Student: The target is a DUF2922 domain-containing protein from Eubacteriales: MKRALEMAFKREDDKISKFILPNPRQDLTPQEVKAAMESILSQNVFRISGAELTEIDAAKLIVTTEEVLELA

The starting antibody Fv is: VH: EVQLVQSGAEVKKPGASVKVSCKASGYTFTNYSIHWVRQAPGQGLEWIGGIDPVYGEIKYRRKFQGRVTMTADTSTSTVYMELSSLRSEDTAVYYCTRFNSLGSIASFEYWGQGTLVTVSS VL: DVQVTQSPSSLSASVGDRVTITCRSSQSGPDDLIFLISSWYLHKPGKAPQLLIYGAALRESGVPDRFSGSGSGTDFTLTISSLQPEDFATYYCLQDLDGVSTFGQGTKVEIK

Structure prediction before any mutation:
């Protein structure tokens, strides 16, 4: 099982940029994630092609599982 | 206070295996993954892989795939890394370190003291 | 796996010098929609690595403000504005992509 937290932000150029954080804490709450995303915006240190992050777009926990099928 | 305390130095012969332990304290063990990093003499830091105490092995760097096994014991808050088929180039100091996802985002703030593993013929 | 190259591999400097170290990743298939997150570490023989900068530009607690980080995408920089005697060490950048952490090869900063 792989777990990743995706935090998506709108940019001032209307594009979406994402942070992909591997191995997030098991006990994360939506409130903690929102607070972290708000902190990222307020610190304003990230730029992509000169564009700043302007607002929170979305967050999701991506969980990938694999089931091995027995081929008799 | 977050602490990672590793087992003592090991001397091994080529072809043997070594198992290094990392005992964690001062935080909720099941909430964070533990990763392993080594440094051979005269070389840089090299990430080996990581383990989530609940979901098991996360990933290994490709060169270690098939030779490394990581396990966690939640009852003792201890992670183990076992490296098999040892070669002289596996001589290194091995560190365990805790991965921070949302705090110091995607970084390694806390490190064990290191374990010297010497592989000599 | 992502490859991470630091420049320079070593340098000689005097106390008070401004030092700049760069870190570039080889990202498989460029993607402007996904950040690479970088951190910087100081390492001295016989000691565990010490986190200096995380999130490309954020100083870890207790790290002097002469250390600063910058950059985005695949290119990142660590700057020491006025080198002190305790700053002679080897510096590593780390980049994380898809659960794989990759260190640069290191930059040894030596006294001139």
């Amino acid at each position: 099982m792989k777990r990743a937290l995706e935090m998506a932000f709108k940019r001032e150029d209307d594009k979406i940029s994402k942070f992909i954080l591997p191995n997030p804490r098991q006990d994360l709450t939506p409130q903690e994630v929102k607070a972290a995303m708000e902190s990222i915006l307020s610190q304003n240190v990230f730029r992509i092609s000169g564009a700043e992050l302007t607002e929170i777009d979305a967050a999701k926990l991506i969980v990938t599982t694999e089931e091995v099928l027995e081929l008799a | 206070e977050v602490q990672l305390v590793q087992s003592g130095a090991e001397v091994k012969k080529p072809g043997a295996s070594v198992k290094v332990s990392c005992k964690a304290s001062g935080y909720t063990f099941t909430n964070y993954s533990i990763h392993w990093v080594r440094q051979a003499p005269g070389q840089g830091l090299e990430w080996i892989g990581g383990i989530d105490p609940v979901y098991g092995e996360i990933k290994y760097r490709r060169k270690f795939q098939g030779r490394v096994t990581m396990t966690a014991d939640t009852s003792t808050s201890t992670v183990y890394m076992e490296l098999s088929s040892l070669r002289s180039e596996d001589t290194a100091v091995y560190y365990c370190t805790r991965f921070n996802s949302l705090g110091s985002i995607a970084s390694f703030e806390y490190w064990g003291q290191g374990t010297l593993v010497t592989v000599s013929s | 796996d992502v490859q991470v190259t630091q420049s320079p591999s070593s340098l000689s400097a005097s106390v008070g010098d401004r030092v700049t170290i760069t870190c570039r990743s080889s990202q498989s298939g460029p993607d402007d929609l996904i950040f690479l997150i970088s951190s910087w570490y100081l390492h001295k023989p016989g000691k565990a690595p010490q986190l200096l900068i995380y999130g490309a530009a954020l100083r870890e607690s207790g790290v002097p403000d002469r250390f600063s980080g910058s950059g985005s995408g695949t290119d990142f920089t660590l700057t020491i504005s006025s080198l002190q005697p305790e700053d002679f060490a080897t510096y590593y950048c780390l980049q994380d992509l898809d659960g794989v952490s990759t260190f640069g090869q290191g930059t040894k900063v030596e006294i001139k």

Where do they meet?

Tutor: Along target strands carrying R3 and I16 to P22, plus nearby loops and helix residues. The structures are modeled, so every effect on binding is a prediction too. H: and L: mark the antibody's heavy and light chains, each numbered sequentially; unprefixed residues are the target's.

Student: L:G99 in CDR-L3 only grazes P22. Quick check on G to Y at position L:99: gain, loss, or wash?

Tutor: A large predicted gain, and this becomes the working design. Tyrosine lies against K2, R3, P22 and N23 and hydrogen-bonds to the R3 backbone. It probably fills space that glycine leaves empty.

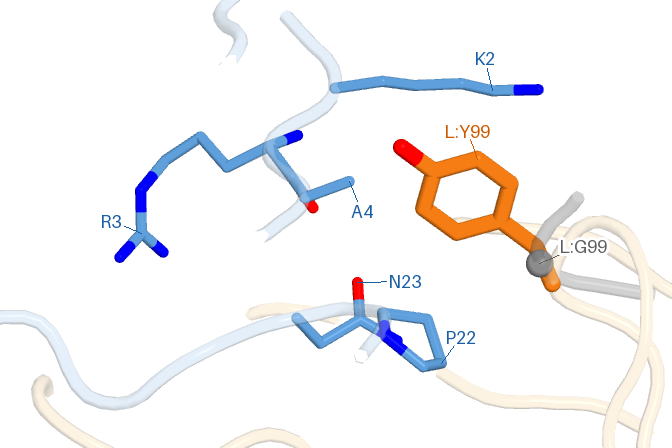
G to Y at position L:99, with the old residue gray, the new orange, and target K2, R3, A4, P22 and N23 blue. Dashes in these pictures mark polar contacts in a single prediction; the text goes by what most predictions agree on, which may be fewer bonds.

Student: H:I105 in CDR-H3 touches F19 and L21. If the working design acquires I to L at position H:105, which way does binding move?

Tutor: Probably nowhere; the prediction is about level, so isoleucine stays. Leucine touches I40 instead, apparently trading one hydrophobic contact for another.

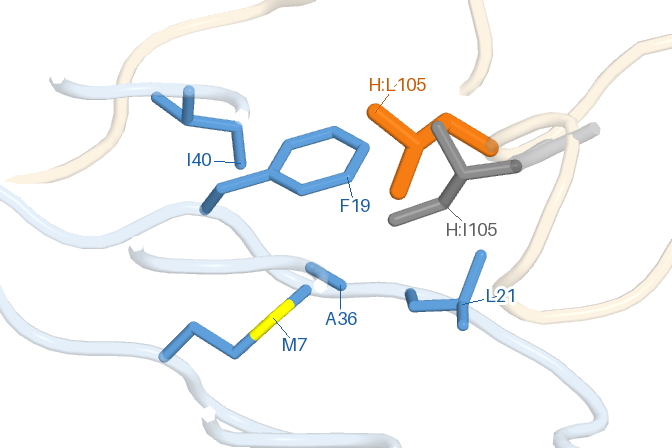
I to L at position H:105, with target F19, L21 and I40.

Student: L:F35 in CDR-L1 contacts F9, S17 to F19, I40, F46, I48 and L53, while L:A56 in CDR-L2 meets F46. Would F to I at position L:35 with A to T at position L:56 disrupt binding?

Tutor: No, predicted binding improves, and both carry forward. Isoleucine keeps S17 to F19, I48, L53 and a backbone hydrogen bond with K18; threonine only brushes F46. A beta-branched residue may suit this strand pairing, but neither mutation can be credited alone.

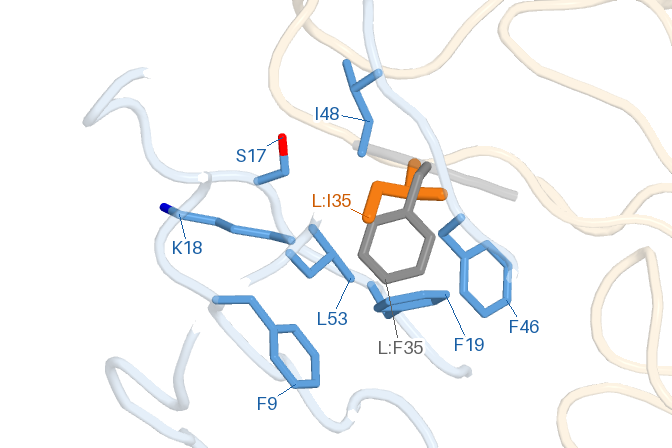
F to I at position L:35, with target F9, K18, F19, F46 and I48.

Student: L:Y99 now rests on K2, R3, A4 and P22. Is Y to M at position L:99 a gain, loss, or wash?

Tutor: A predicted loss. Methionine retains only K2 and P22, suggesting that a flexible chain covers this patch less well than a broad ring.

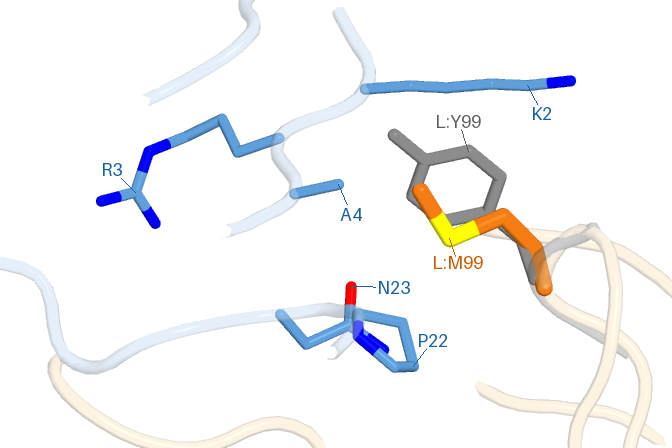
Y to M at position L:99, with target K2, R3, A4 and P22.

Student: H:S101 in CDR-H3 hydrogen-bonds to the P22 backbone, and L:I35 lies along S17 to F19. Where would S to D at position H:101 plus I to F at position L:35 take binding?

Tutor: Sharply downward, most likely. The variant has no reliable modeled pose, so contacts cannot explain it. Aspartate might sit poorly beside a backbone carbonyl, but that is conjecture.

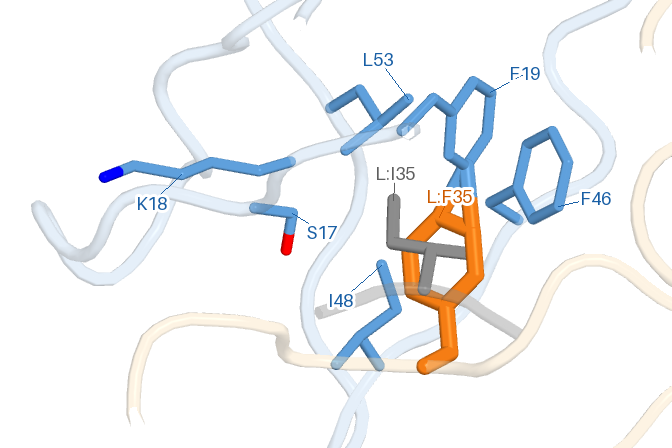
I to F at position L:35, with target S17, K18, F19 and I48.

Student: L:A57 in CDR-L2 touches V45, and L:Y99 covers K2 to A4 and P22. Would A to L at position L:57 with Y to N at position L:99 disrupt binding?

Tutor: Yes, severely, in the prediction, and no dependable pose emerges. Losing the ring or crowding V45 could each contribute.

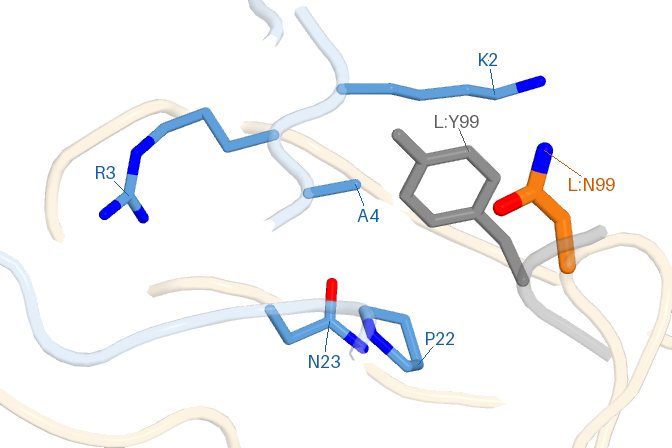
Y to N at position L:99, laid onto the earlier design's pose, with target K2, R3 and P22.

Student: H:D52 in CDR-H2 forms a salt bridge with R3 and a hydrogen bond to Q26; H:S101 bonds to the P22 backbone. D to S at position H:52 with S to M at position H:101: gain, loss, or wash?

Tutor: A large computed loss. H:S52 finds no lasting partner. Methionine reaches L5, L21 and P24, while neighboring H:L102 loses L5 and M7. The new packing seemingly cannot repay the lost interactions, though the blame cannot be divided.

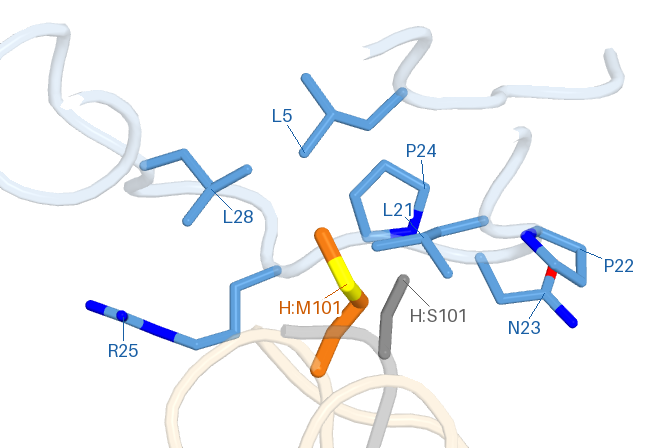
S to M at position H:101, with target L5, L21, P22 and P24.

Student: L:I35 touches S17 to F19, I48 and L53; L:Y99 touches K2 to A4 and P22. Suppose the working design takes I to F at position L:35 and Y to G at position L:99. Which way does binding go?

Tutor: Far downward, by prediction. Phenylalanine adds F9 and F46, but glycine hardly reaches P22. The missing tyrosine is the likely main cause, given its earlier effect alone.

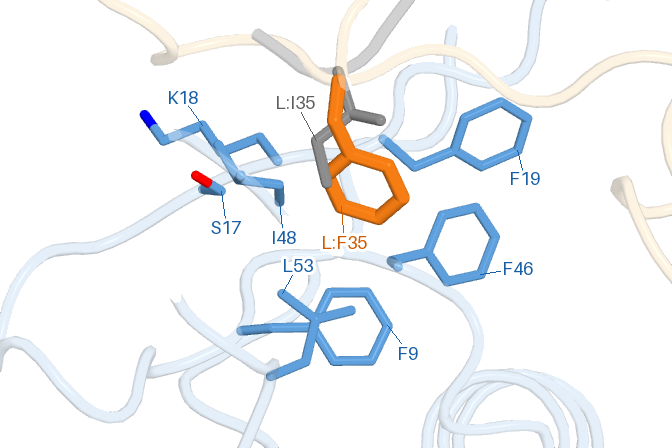
I to F at position L:35, with target F9, F19, F46 and I48.

Student: L:I34 in CDR-L1 leans on I20, and L:Y99 on K2 to A4 and P22. Would I to E at position L:34 with Y to S at position L:99 disrupt binding?

Tutor: Yes, modeled binding falls steeply. Glutamate still meets I20, but serine only skims P22 and N23. Removing the ring probably hurts again, and a charge against hydrophobic I20 may add to the cost.

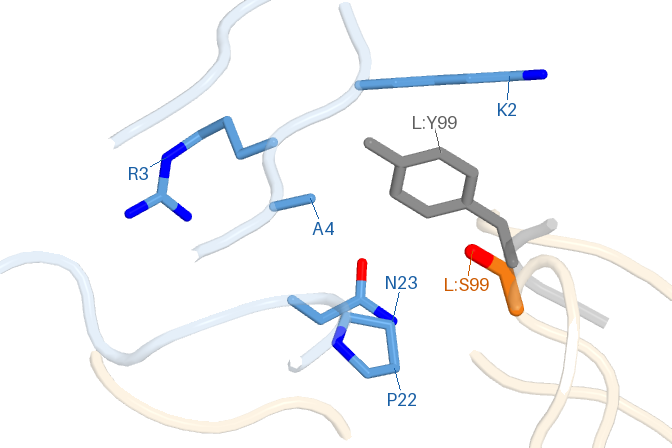
Y to S at position L:99, with target K2, R3, P22 and N23.

Student: H:S101 still has its bond to the P22 backbone. Quick check on S to W at position H:101 alone: gain, loss, or wash?

Tutor: A predicted loss. Tryptophan contacts P24, R25 and L28, but the bond goes, and H:L102 loses L5 and M7, as it does beside methionine. Bulk here seems to displace that neighbor.

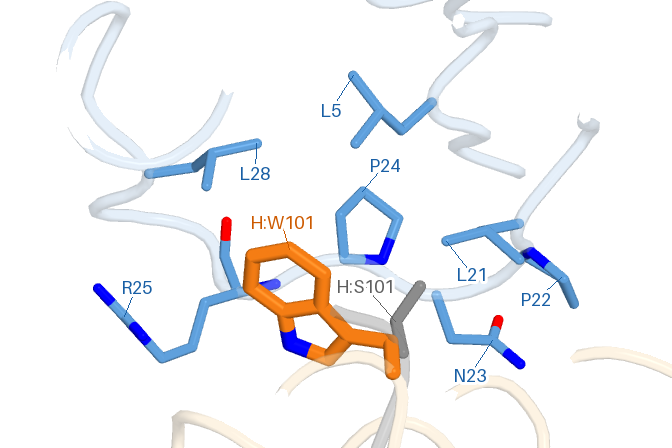
S to W at position H:101, with target P22, P24, R25 and L28.

Student: L:I35 pairs with the K18 backbone and nestles among F19, I48 and L53. With I to T at position L:35, where would binding head?

Tutor: Steeply downward, most likely. Threonine holds no stable contact, and L:I34 loses I20. Threonine is also beta-branched, so branching looks insufficient; hydrophobic bulk probably holds this loop against the strand.

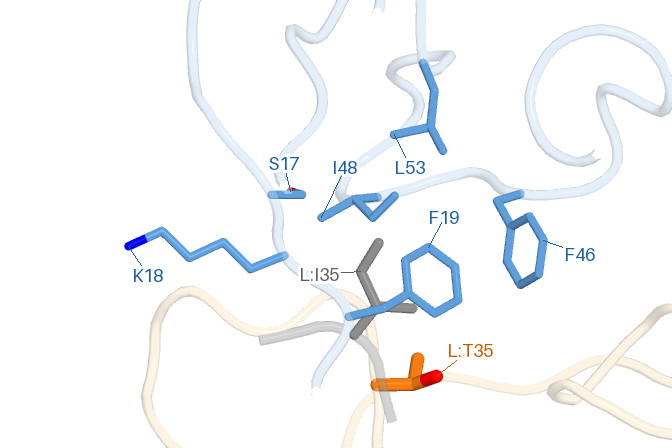
I to T at position L:35, with target K18, F19, I48 and L53.

Student: H:L102 in CDR-H3 sits among L5, M7, L28, V33 and A36; L:T56 brushes F46. Would L to I at position H:102 with T to Y at position L:56 disrupt binding?

Tutor: Yes, it is expected to weaken. Tyrosine settles against F46 and L:D32 gains a salt bridge with R11, but isoleucine misses L5 and M7. Leucine's shape may fit that pocket better, though the pair leaves this unproven.

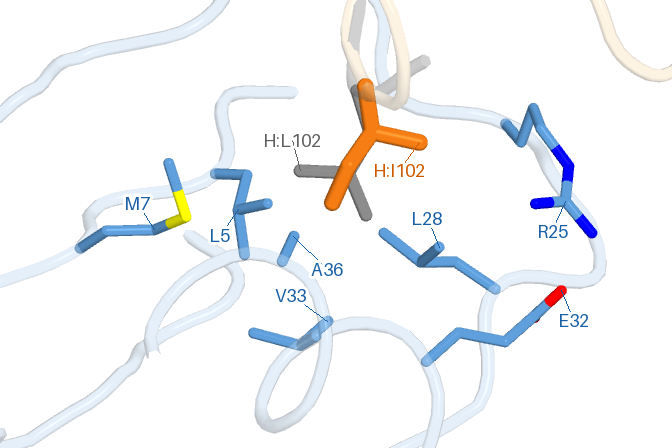
L to I at position H:102, with target L5, M7, L28, V33 and A36.

Student: H:S33 in CDR-H1 scarcely meets N23, and L:D32 in CDR-L1 just grazes I48. S to F at position H:33 with D to N at position L:32: gain, loss, or wash?

Tutor: A large predicted loss, with no trustworthy pose to explain it. Light contact evidently does not guarantee that positions are free to change.

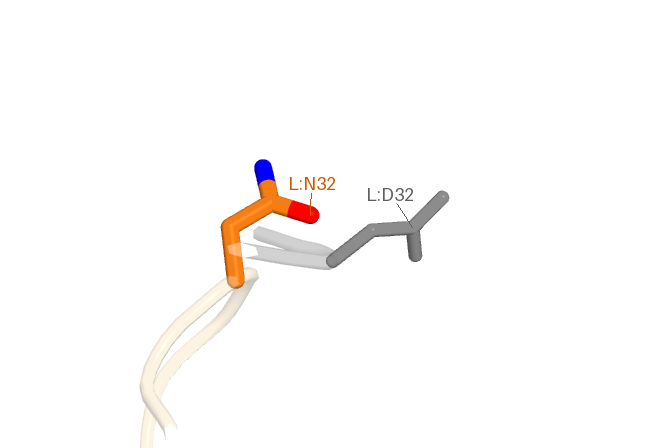
D to N at position L:32, with no target residue close enough to draw.

Student: H:I105 now touches L21, and L:L33 in CDR-L1 shares a backbone hydrogen bond with K18. If the working design acquires I to F at position H:105 and L to E at position L:33, which way does binding move?

Tutor: Upward, the prediction says, and both are kept. Phenylalanine reaches F19, I40 and F46. Glutamate preserves the backbone bond, lies against I16 and K18, and forms a salt bridge with K18. Fuller hydrophobic packing and charge pairing could each help.

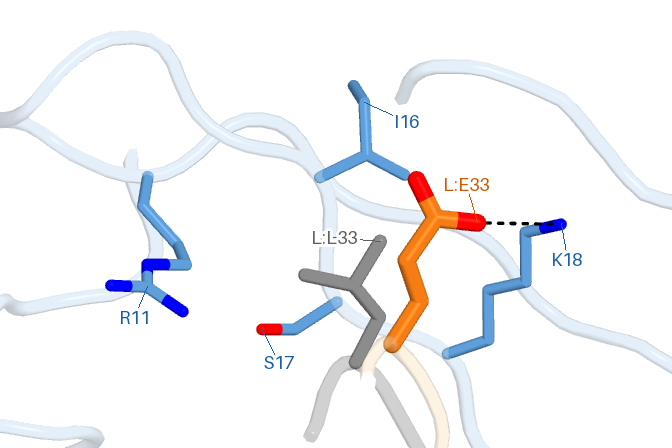
L to E at position L:33, with target R11, I16, S17 and K18.

Student: H:Y55 in CDR-H2 covers M1, R3 and Q26; H:F105 meets F19, I40 and F46. Would Y to R at position H:55 with F to I at position H:105 disrupt binding?

Tutor: Yes, computed binding drops. Arginine keeps M1 and R3 and hydrogen-bonds to Q26, but brings positive charge near R3. Isoleucine touches F19 and L21, giving up I40 and F46. Repulsion, thinner packing or both may be responsible.

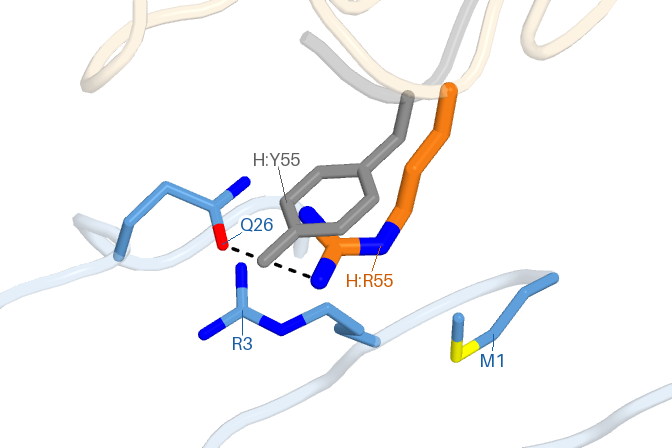
Y to R at position H:55, with target M1, R3 and Q26.

Student: H:A106 in CDR-H3 rests on P22. Is A to Y at position H:106 a gain, loss, or wash?

Tutor: A predicted loss. Tyrosine contacts L21 and P22 and hydrogen-bonds to the I20 backbone, while H:S101 switches its backbone partner from P22 to R25. The ring may push the loop out of its preferred position.

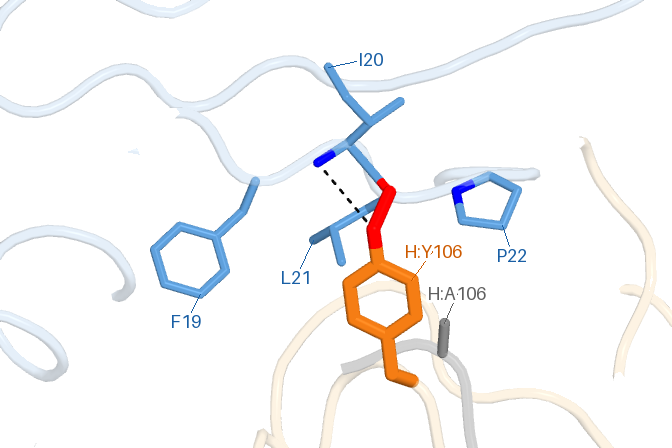
A to Y at position H:106, with target F19, I20, L21 and P22.

Student: Which variant ranks highest overall?

Tutor: The one combining H:F105, L:E33, L:I35, L:T56 and L:Y99. It has a confidently modeled interface and is predicted to bind far better than the start: VH: EVQLVQSGAEVKKPGASVKVSCKASGYTFTNYSIHWVRQAPGQGLEWIGGIDPVYGEIKYRRKFQGRVTMTADTSTSTVYMELSSLRSEDTAVYYCTRFNSLGSFASFEYWGQGTLVTVSS VL: DVQVTQSPSSLSASVGDRVTITCRSSQSGPDDEIILISSWYLHKPGKAPQLLIYGTALRESGVPDRFSGSGSGTDFTLTISSLQPEDFATYYCLQDLDYVSTFGQGTKVEIK

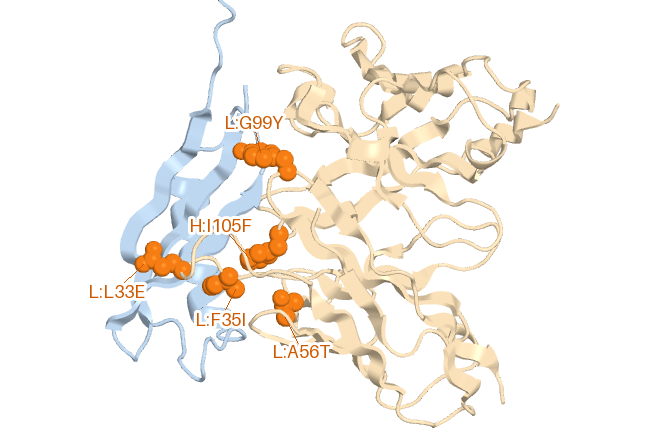
The whole final complex, with the target pale blue, the binder pale orange, and side chains that differ from the start as orange spheres.

Student: What does this target want from a binder?

Tutor: The predictions most clearly favor tyrosine at L:99, covering K2, R3 and P22, and a hydrophobic residue such as isoleucine at L:35, where the loop pairs with the K18 backbone. In CDR-H3 they favor small residues, serine at H:101 and alanine at H:106.

Paired mutations give more tentative support to leucine at H:102 and phenylalanine at H:105 for the hydrophobic surfaces, tyrosine at H:55, and acidic residues at L:33 and H:52 facing K18 and R3.

The predictions argue against losing the ring at L:99, a small polar residue at L:35, bulk at H:101 or H:106, and possibly positive charge near R3. Extra contacts appear to be a poor bargain when they unsettle a well-placed neighbor.